A nanobody against bacterial ribosomal protein uS11

The starting design is a 113-residue nanobody that lies across a strand, a helix and the neighbouring loops of uS11, a protein of the small ribosomal subunit in bacteria. All structures here are computed, and every statement about binding is a prediction from a modelled interface, not a measurement.

Target sequence: MSYKKKTKKQKRQIDSAIAHVKSTFNNTLVSITTEDGDVLLRSSSGALGFKGARKGTPFVASQIGTNLAKEMVAMGIKSLEVNLQGPGSGRDSIVRAFQSSGLNISTLRDVTPLPHNGCRAPKKRRV

Starting nanobody sequence: DVQLVESGGGLVQPGGSLRLSCAASESISSFNYMAWYRQGPGEQRELVAVITRRDRTNYADSVKGRFTISRDNAKNMVYLLMSNLRPEDTAVYYCNRGLRDPWGQGTQVTVSS

In silico complex, binder last:
């Protein structure tokens, strides 16, 4: 690539990111993305080598969080928005791991889908 | 495993420039990011620069404005252009796709008058 190609677009720094934490009874899945949706990091209980469905514990979630936070800090990420989804017990452990690693949690939201209340009268369909 | 080969290091005077190269055995376009790290004598490995698949970059504060990370997906190469080198930049430089094994051998950069 030519080193002197004149581009006026400054490369955007990755100072902040969004953590998408999906917690189930048997697993914790995490992806780290930019605000544009570009995936930077992924991890899960299985990706770290933990085995057995019972490894959806707060301890395993803490290990996921610590490893991801280490990677995020190593990439220069400083600020993190966290979206939590699902009922699993490891959600708080991951958030604590992010905080204890020096990341600034700018937003913490529970984005678990609300039950769809579809009791409206449907429009009639004629066939 | 991914194999990584760093090159381009050498002995240079303060204020000088070097370009480091990193060849990977797998397509670098498939990784979420590539990074350069360095390890000085008796020190832990530290981040120098990051480039993502969509060309977002980040730099350690100690090298901002002096170092530039780039990549060439067609050649499957990642580069680190180092300018205005200082003695404290002396280290073995490594590229990788994260803090993961395996690592390459690294390339030595020595800045000495």
């Amino acid at each position: 690539m030519s080193y002197k190609k004149k581009t006026k677009k400054q490369k955007r720094q990755i100072d902040s990111a969004i953590a998408h934490v999906k917690s189930t009874f048997n697993n914790t899945l995490v992806s780290i993305t930019t605000e544009d949706g570009d995936v930077l990091l992924r991890s899960s209980s299985g990706a770290l080598g933990f085995k057995g469905a019972r490894k959806g514990t707060p301890f395993v979630a803490s290990q996921i969080g610590t490893n991801l936070a280490k990677e995020m800090v190593a990439m220069g990420i400083k600020s993190l928005e966290v979206n939590l989804q699902g009922p699993g017990s490891g959600r708080d452990s991951i958030v604590r791991a992010f905080q204890s690693s020096g990341l600034n949690i700018s937003t913490l939201r529970d984005v678990t889908p609300l039950p769809h209340n579809g009791c409206r009268a449907p429009k009639k369909r004629r066939v | 495993d991914v194999q990584l080969v760093e090159s381009g290091g050498g002995l240079v005077q303060p204020g000088g420039s070097l370009r480091l190269s990193c060849a990977a055995s797998e397509s670098i376009s498939s990784f979420n990011y590539m990074a350069w790290y360095r390890q000085g004598p008796g020190e832990q490995r530290e981040l120098v620069a990051v480039i993502t698949r969509r060309d977002r970059t980040n730099y350690a504060d100690s090298v901002k404005g002096r170092f530039t990370i780039s990549r060439d997906n067609a050649k499957n190469m990642v580069y680190l252009l180092m300018s205005n080198l200082r003695p404290e930049d002396t280290a073995v430089y490594y590229c990788n796709r994260g803090l993961r094994d395996p690592w390459g051998q690294g390339t030595q950069v020595t800045v000495s008058s």

Residues are numbered sequentially along each chain, not by an antibody scheme. In the binder's CDR1, Asn32 touches the target's strand at Leu40, while Tyr33 hydrogen bonds to Glu71 and rests against Met75 on the target's helix. CDR2 runs alongside the target's loop around Arg12 and Ile14 and reaches its acidic Asp36 and Asp38. The binder's Leu99, in CDR3, meets the helix at Lys70 and Ala74. Each mutant is built from and compared with the reference, the best design up to that point, initially this one.

Swapping the binder's Thr57 to Trp, in CDR2, is predicted to improve binding. Threonine makes a backbone-to-backbone hydrogen bond with the target's Arg12. Tryptophan keeps it, adds another with Ile14 and lies against Arg12 and Gln13, while the binder's Arg56 and Asn58 gain hydrogen bonds to the same loop. The broad ring probably steadies the pairing of the two backbones. This mutant becomes the reference.

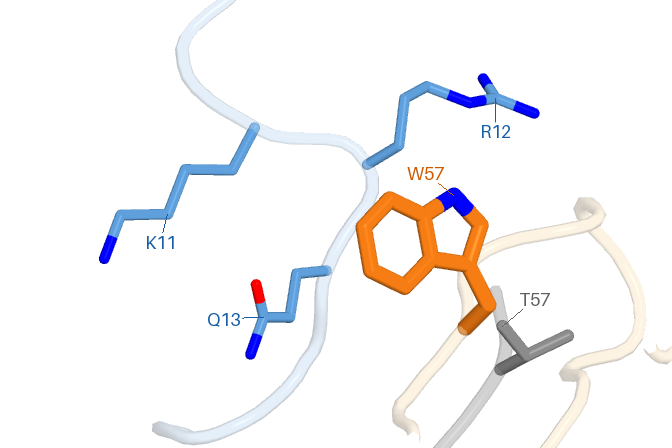
Thr57 to Trp beside the target's Lys11, Arg12 and Gln13, with the old side chain gray, the new one orange and target residues blue. The close-ups each come from a single predicted structure, whose polar contacts are dashed; a bond that most other predictions lack is treated as absent in the text.

With Arg54 to Lys in CDR2, computed binding is essentially unchanged. Both side chains are long and positive, and both lie against the target's Asp38. The binder's Arg56 loses a hydrogen bond to the target's Arg12 backbone at no evident cost. The reference keeps arginine.

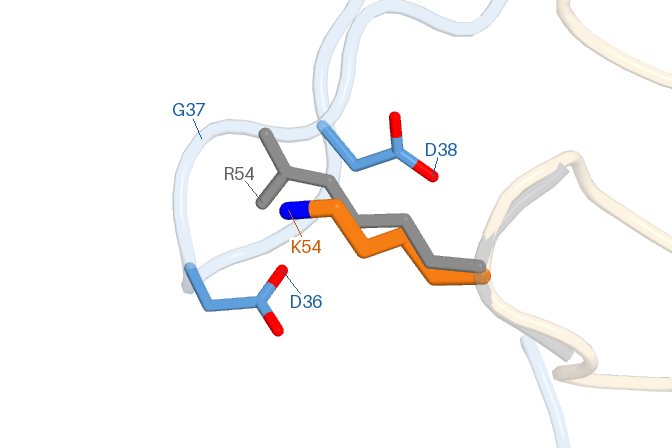
Arg54 to Lys near the target's Asp36, Gly37 and Asp38.

The nearby swap Arg56 to Lys is predicted to bind about as well as the reference. Arginine hydrogen bonds to the target's backbone from Lys11 to Gln13 and forms salt bridges with Glu35 and Asp36. Lysine retains only the Asp36 bridge and the packing against Arg12 and Ile14, which apparently suffices. The swap is not adopted.

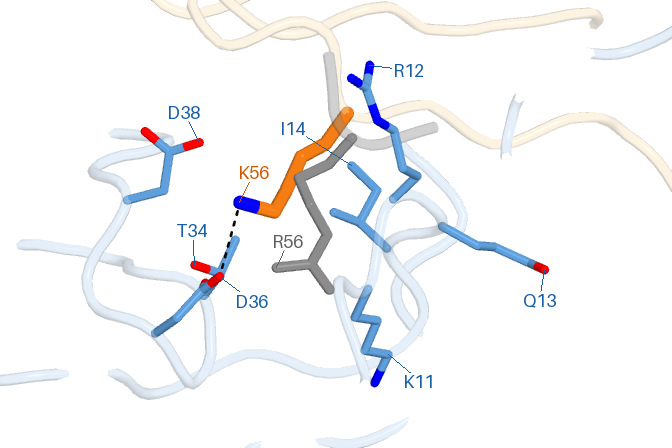
Arg56 to Lys among the target's Arg12, Ile14, Thr34, Asp36 and Asp38.

Asn32 to Ala, in CDR1, leaves the modelled interaction about level. Asparagine touches the target's Leu40 and hydrogen bonds to its backbone, whereas alanine only grazes Val39. The binder's Thr52 picks up a contact with the target's Ile14, which may compensate. Asn32 stays, though it seems to contribute little here.

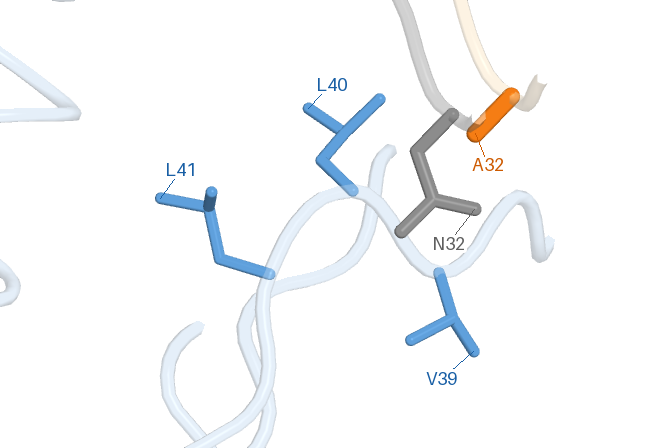
Asn32 to Ala beside the target's Val39, Leu40 and Leu41.

Changing Asn58 to Asp in CDR2 is predicted to impair binding severely. Asparagine sits against the target's Ile14 and hydrogen bonds to Gln13 and to the backbone of Ile14 and Gly76. The mutant cannot be placed reliably on the target and is dropped. Aspartate has nearly the same shape, but it cannot donate hydrogen bonds to backbone carbonyls and brings a negative charge close to them, a likely source of the loss.

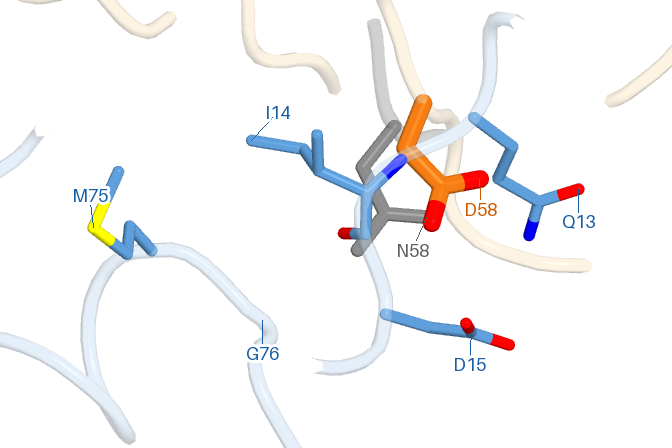
Asn58 to Asp, laid onto the earlier design's pose, near the target's Gln13, Ile14, Asp15 and Gly76.

A double mutant, Thr52 to Ser with Asn58 to Asp, is strongly disfavored by the calculation. In the reference, the binder's Thr52 hydrogen bonds to the target's Asp38 and touches Leu40. Again no dependable binding position emerges. Since Asp58 does this alone, the effect of the serine cannot be read, and neither swap is kept.

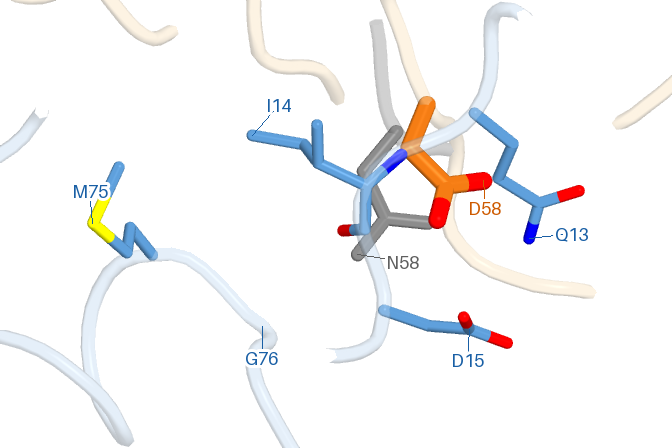
Asn58 to Asp in the double mutant, laid onto the earlier design's pose, with the target's Gln13, Ile14, Met75 and Gly76.

When Leu99 to Val and Asp101 to Ala are made together in CDR3, computed binding goes up sharply. Leucine contacts the target's Lys70 and Ala74; the shorter valine lies against Lys70 and Glu71 and makes a backbone hydrogen bond to Glu71. Position 101 has no lasting contact in either form. Elsewhere, the binder's Asn32 reaches Leu41, and its Arg56 trades the Glu35 bridge and two backbone bonds for a bridge to Asp38. A closer fit to the helix or the removal of a negative charge could be responsible, but the swaps are not separated. Both enter the new reference.

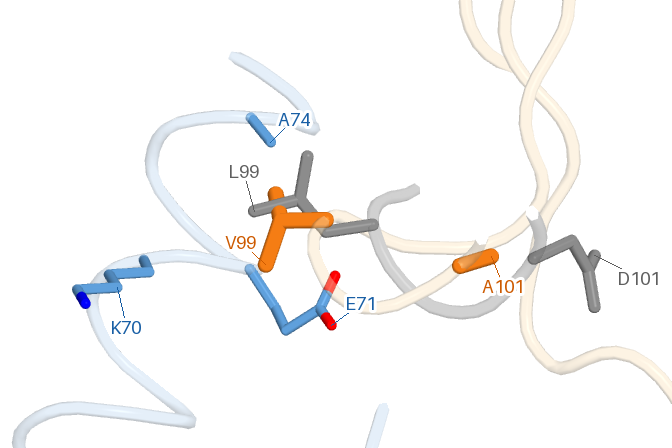
Leu99 to Val and Asp101 to Ala, with the target's Lys70, Glu71 and Ala74.

Arg54 to Lys, repeated on this reference, is predicted to bind worse. The binder's Arg54 now forms a salt bridge with the target's Asp38, and lysine keeps the contact without the bridge. Arg56 also shifts its bridge from Asp38 to Glu35. Arginine is retained; its advantage seems to depend on having that bridge, which would explain why the same swap was neutral earlier.

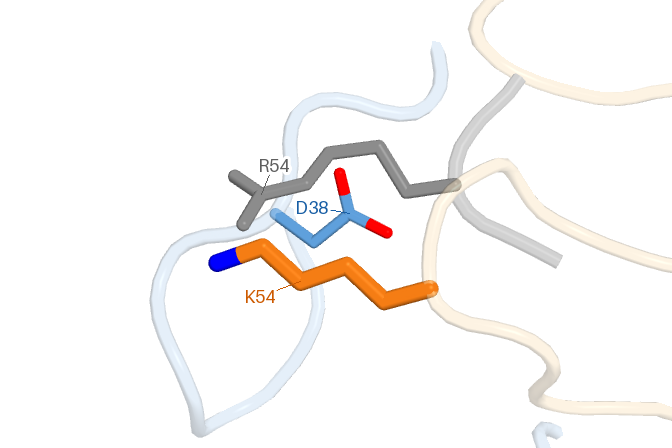
Arg54 to Lys next to the target's Asp38.

With Tyr33 to Leu in CDR1, the modelled interaction gets much weaker. Tyrosine spans the target's strand and helix, touching Leu41, Glu71 and Met75 and hydrogen bonding to Glu71. Leucine reaches only Met75, and the binder's framework Tyr37 loses its bond to the target's Ala74 backbone. A shorter, wholly nonpolar side chain appears unable to do the same job, so Tyr33 stays.

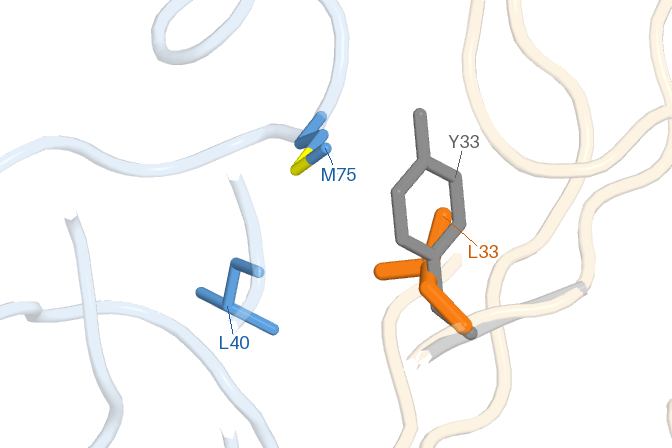
Tyr33 to Leu, with the old binder laid onto the new pose, near the target's Leu40 and Met75.

Computed binding goes down for Asn58 to Thr. In this reference, asparagine touches the target's Ile14 and bonds to the backbone of Met75 and Gly76. Threonine engages only Gln13, and the binder's Arg54 and Arg56 both lose their bridges to Asp38. A neutral polar residue thus keeps the complex together, but probably lacks the amide's reach to the end of the helix. It is not carried forward.

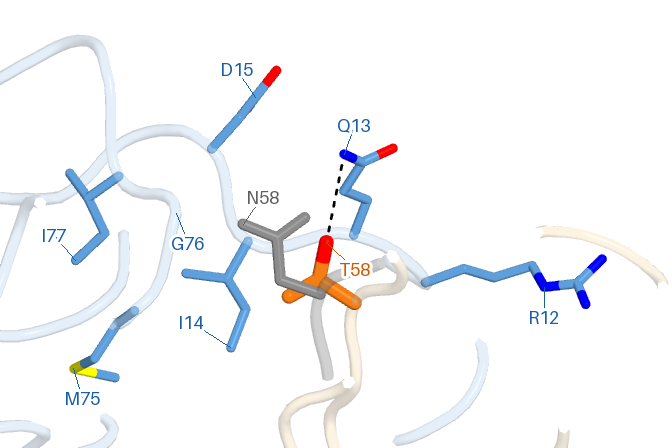
Asn58 to Thr among the target's Gln13, Ile14, Met75 and Gly76.

Val99 to Ser is predicted to bind far worse. Serine preserves the backbone hydrogen bond to the target's Glu71 but gives up valine's packing against Lys70 and Glu71, and the binder also loses links to Leu41, Asp38 and Gly76. Valine remains, its methyl groups probably needed to cover the hydrocarbon stems of those two charged helix residues.

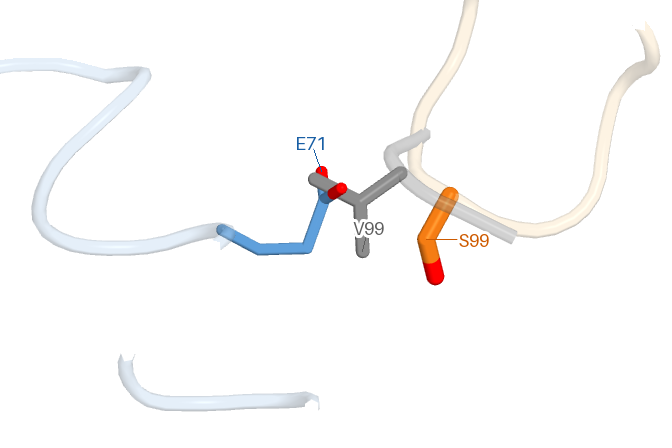
Val99 to Ser, with the old binder laid onto the new pose, beside the target's Glu71.

Pairing Asp55 to Asn with Asn58 to Asp in CDR2 weakens the modelled interaction greatly. The reference's Asp55 makes a backbone hydrogen bond to the target's Arg12, but the mutant has no trustworthy placement to compare. Its net charge is unchanged, which suggests that the trouble with Asp58 is local. The effect of Asn55 remains unknown, and the pair is set aside.

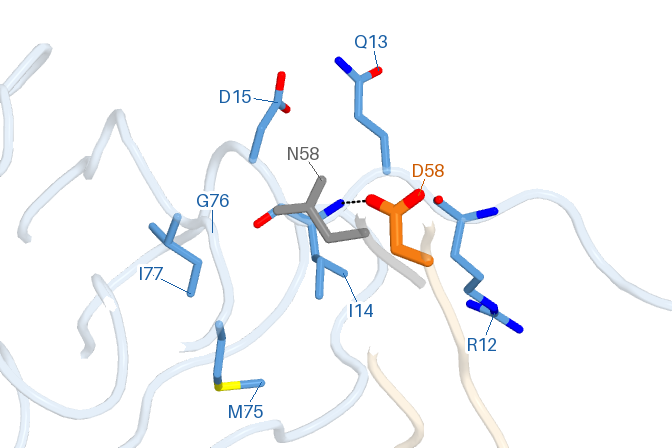
Asn58 to Asp in the mutant with Asn55, near the target's Gln13, Ile14, Asp15 and Gly76.

Trp57 to Thr together with Val99 to Leu, restoring two starting residues, lowers computed binding by a large margin. Threonine merely brushes the target's loop from Lys11 to Ile14, without tryptophan's packing or backbone bonds. Leucine keeps valine's helix contacts and adds Ala74. The contacts point toward position 57, in line with the first mutant, though this pair cannot apportion the loss. The reference stands.

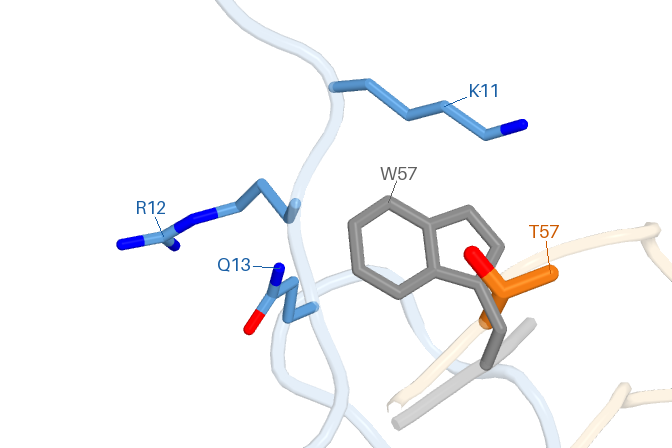
Trp57 to Thr beside the target's Lys11, Arg12 and Gln13.

Tyr33 to Phe is predicted to impair binding markedly. Phenylalanine lacks only the hydroxyl, yet loses both the hydrogen bond to the target's Glu71 and the packing against Glu71 and Met75, leaving just Leu41. Taken with the leucine result, this suggests that the hydroxyl anchors the ring against the helix. Tyrosine is kept.

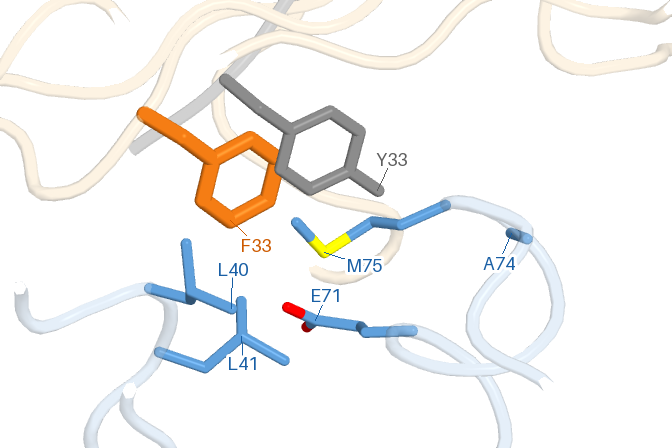
Tyr33 to Phe among the target's Leu40, Leu41, Glu71 and Met75.

For Arg54 to Asp, the calculation strongly disfavors the mutant. The salt bridge with the target's Asp38 gives way to two negative charges side by side, and the swap is discarded. The order of arginine, lysine and aspartate on this reference is consistent with an acidic partner that is best met by a salt bridge and repels another acid.

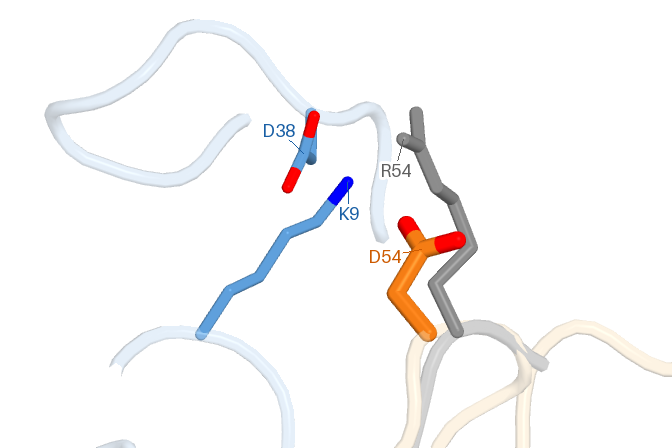
Arg54 to Asp with the target's Lys9 and Asp38.

Combining Tyr33 to Phe with Val99 to Ser makes the modelled interaction far weaker, as each swap does alone. Phenylalanine now touches only the target's Met75, and serine scarcely reaches Ala74. Neither position holds Glu71 any longer, so much of the grip on the helix appears lost. The reference is unchanged.

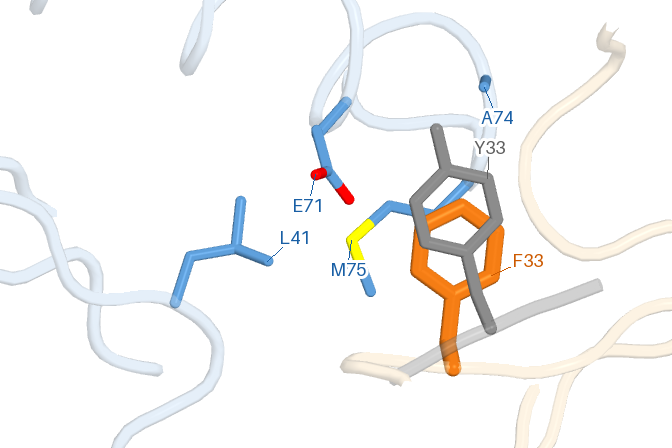
Tyr33 to Phe in the mutant with Ser99, near the target's Leu41, Glu71, Ala74 and Met75.

Met34 to Ile, in CDR1, is predicted to bind better. Neither side chain makes sustained contact with the target, so the contacts do not explain the gain. This position usually faces a nanobody's core, and a stiffer, branched residue might support the adjacent Tyr33, but that is conjecture. The mutant becomes the reference.

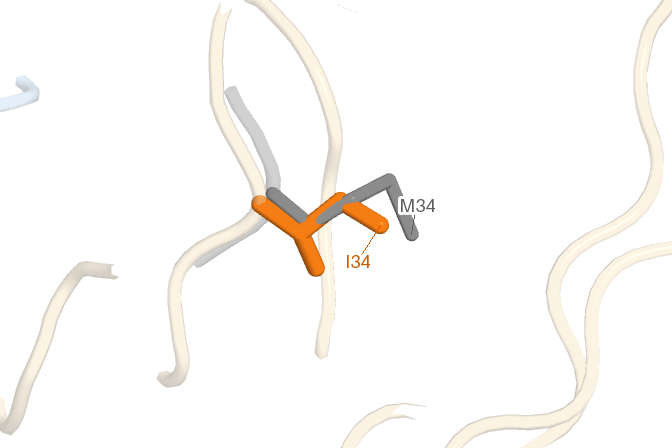
Met34 to Ile, with no target residue close enough to be drawn.

Thr52 to Leu in CDR2, made with Gly98 to Thr in CDR3, is disfavored by the calculation. Leucine gives up threonine's contact with the target's Leu40 and only skims Ile14 and Thr34, while position 98 loses its faint contact with Glu71. The binder shifts, and its Tyr33 leaves Glu71 for Leu40. Added bulk at either site could cause the move, and neither swap is kept.

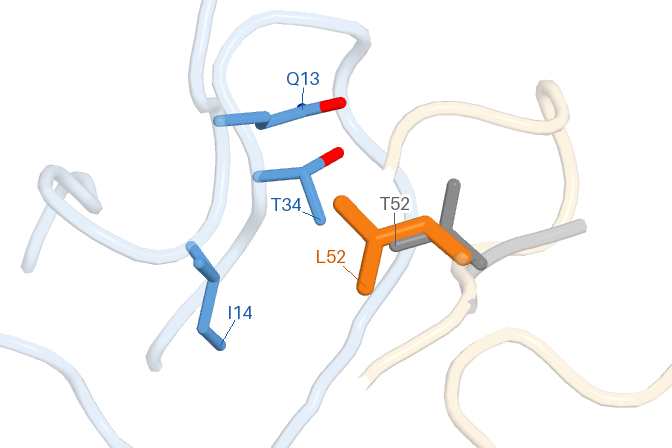
Thr52 to Leu, with the old binder laid onto the new pose, near the target's Gln13, Ile14 and Thr34.

With Thr52 to Glu, computed binding goes down steeply. Glutamate still touches the target's Leu40 and adds Ile14, but the binder moves, losing the hydrogen bonds from its Asp55 to Arg12 and from its Arg100 to Asn67. A longer, charged side chain probably fits poorly between these nonpolar target residues, and Thr52 stays.

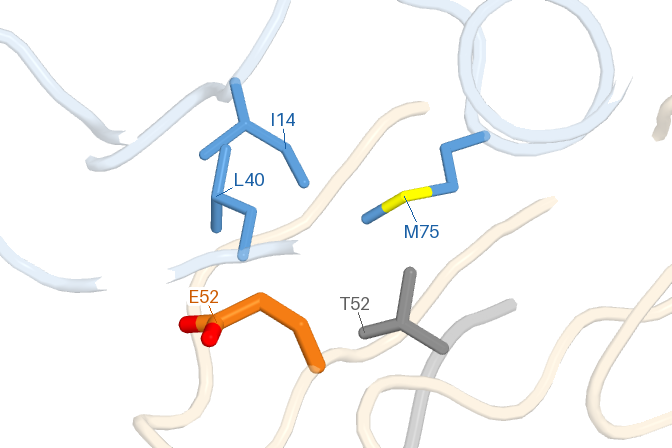
Thr52 to Glu among the target's Ile14, Leu40 and Met75.

The best design overall is the reference established by the Met34 swap, carrying Met34 to Ile, Thr57 to Trp, Leu99 to Val and Asp101 to Ala. It is predicted to bind far better than the starting design, and its interface is modelled with confidence.

Final nanobody sequence: DVQLVESGGGLVQPGGSLRLSCAASESISSFNYIAWYRQGPGEQRELVAVITRRDRWNYADSVKGRFTISRDNAKNMVYLLMSNLRPEDTAVYYCNRGVRAPWGQGTQVTVSS

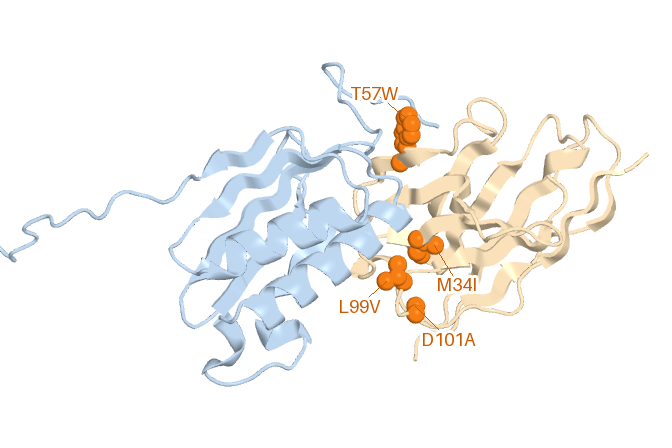
The whole final complex, with the target pale blue, the binder pale orange and the side chains that differ from the start as orange spheres.

The predictions favor a binder that holds three parts of uS11 at once. Along the target's Arg12 to Ile14 loop, they favor backbone pairing supported by tryptophan at binder position 57, with asparagine at 58 linking that loop to Gly76. At the target's acidic Asp36 and Asp38, they favor positive side chains: arginine at 54, and arginine at 56, where lysine did about as well in an earlier reference. On the target's helix, they favor tyrosine at 33, bonding to Glu71 while covering Leu41 and Met75, and a nonpolar residue such as valine at 99 against Lys70 and Glu71.

Beside the target's Leu40, the small, uncharged Thr52 is preferred to the replacements tried. Away from direct contact, the calculation favors isoleucine at 34, while alanine at 101 is supported only in company with Val99. The swaps to avoid, on these predictions, are acidic residues at 52, 54 or 58, threonine at 58, serine at 99, and phenylalanine or leucine in place of Tyr33.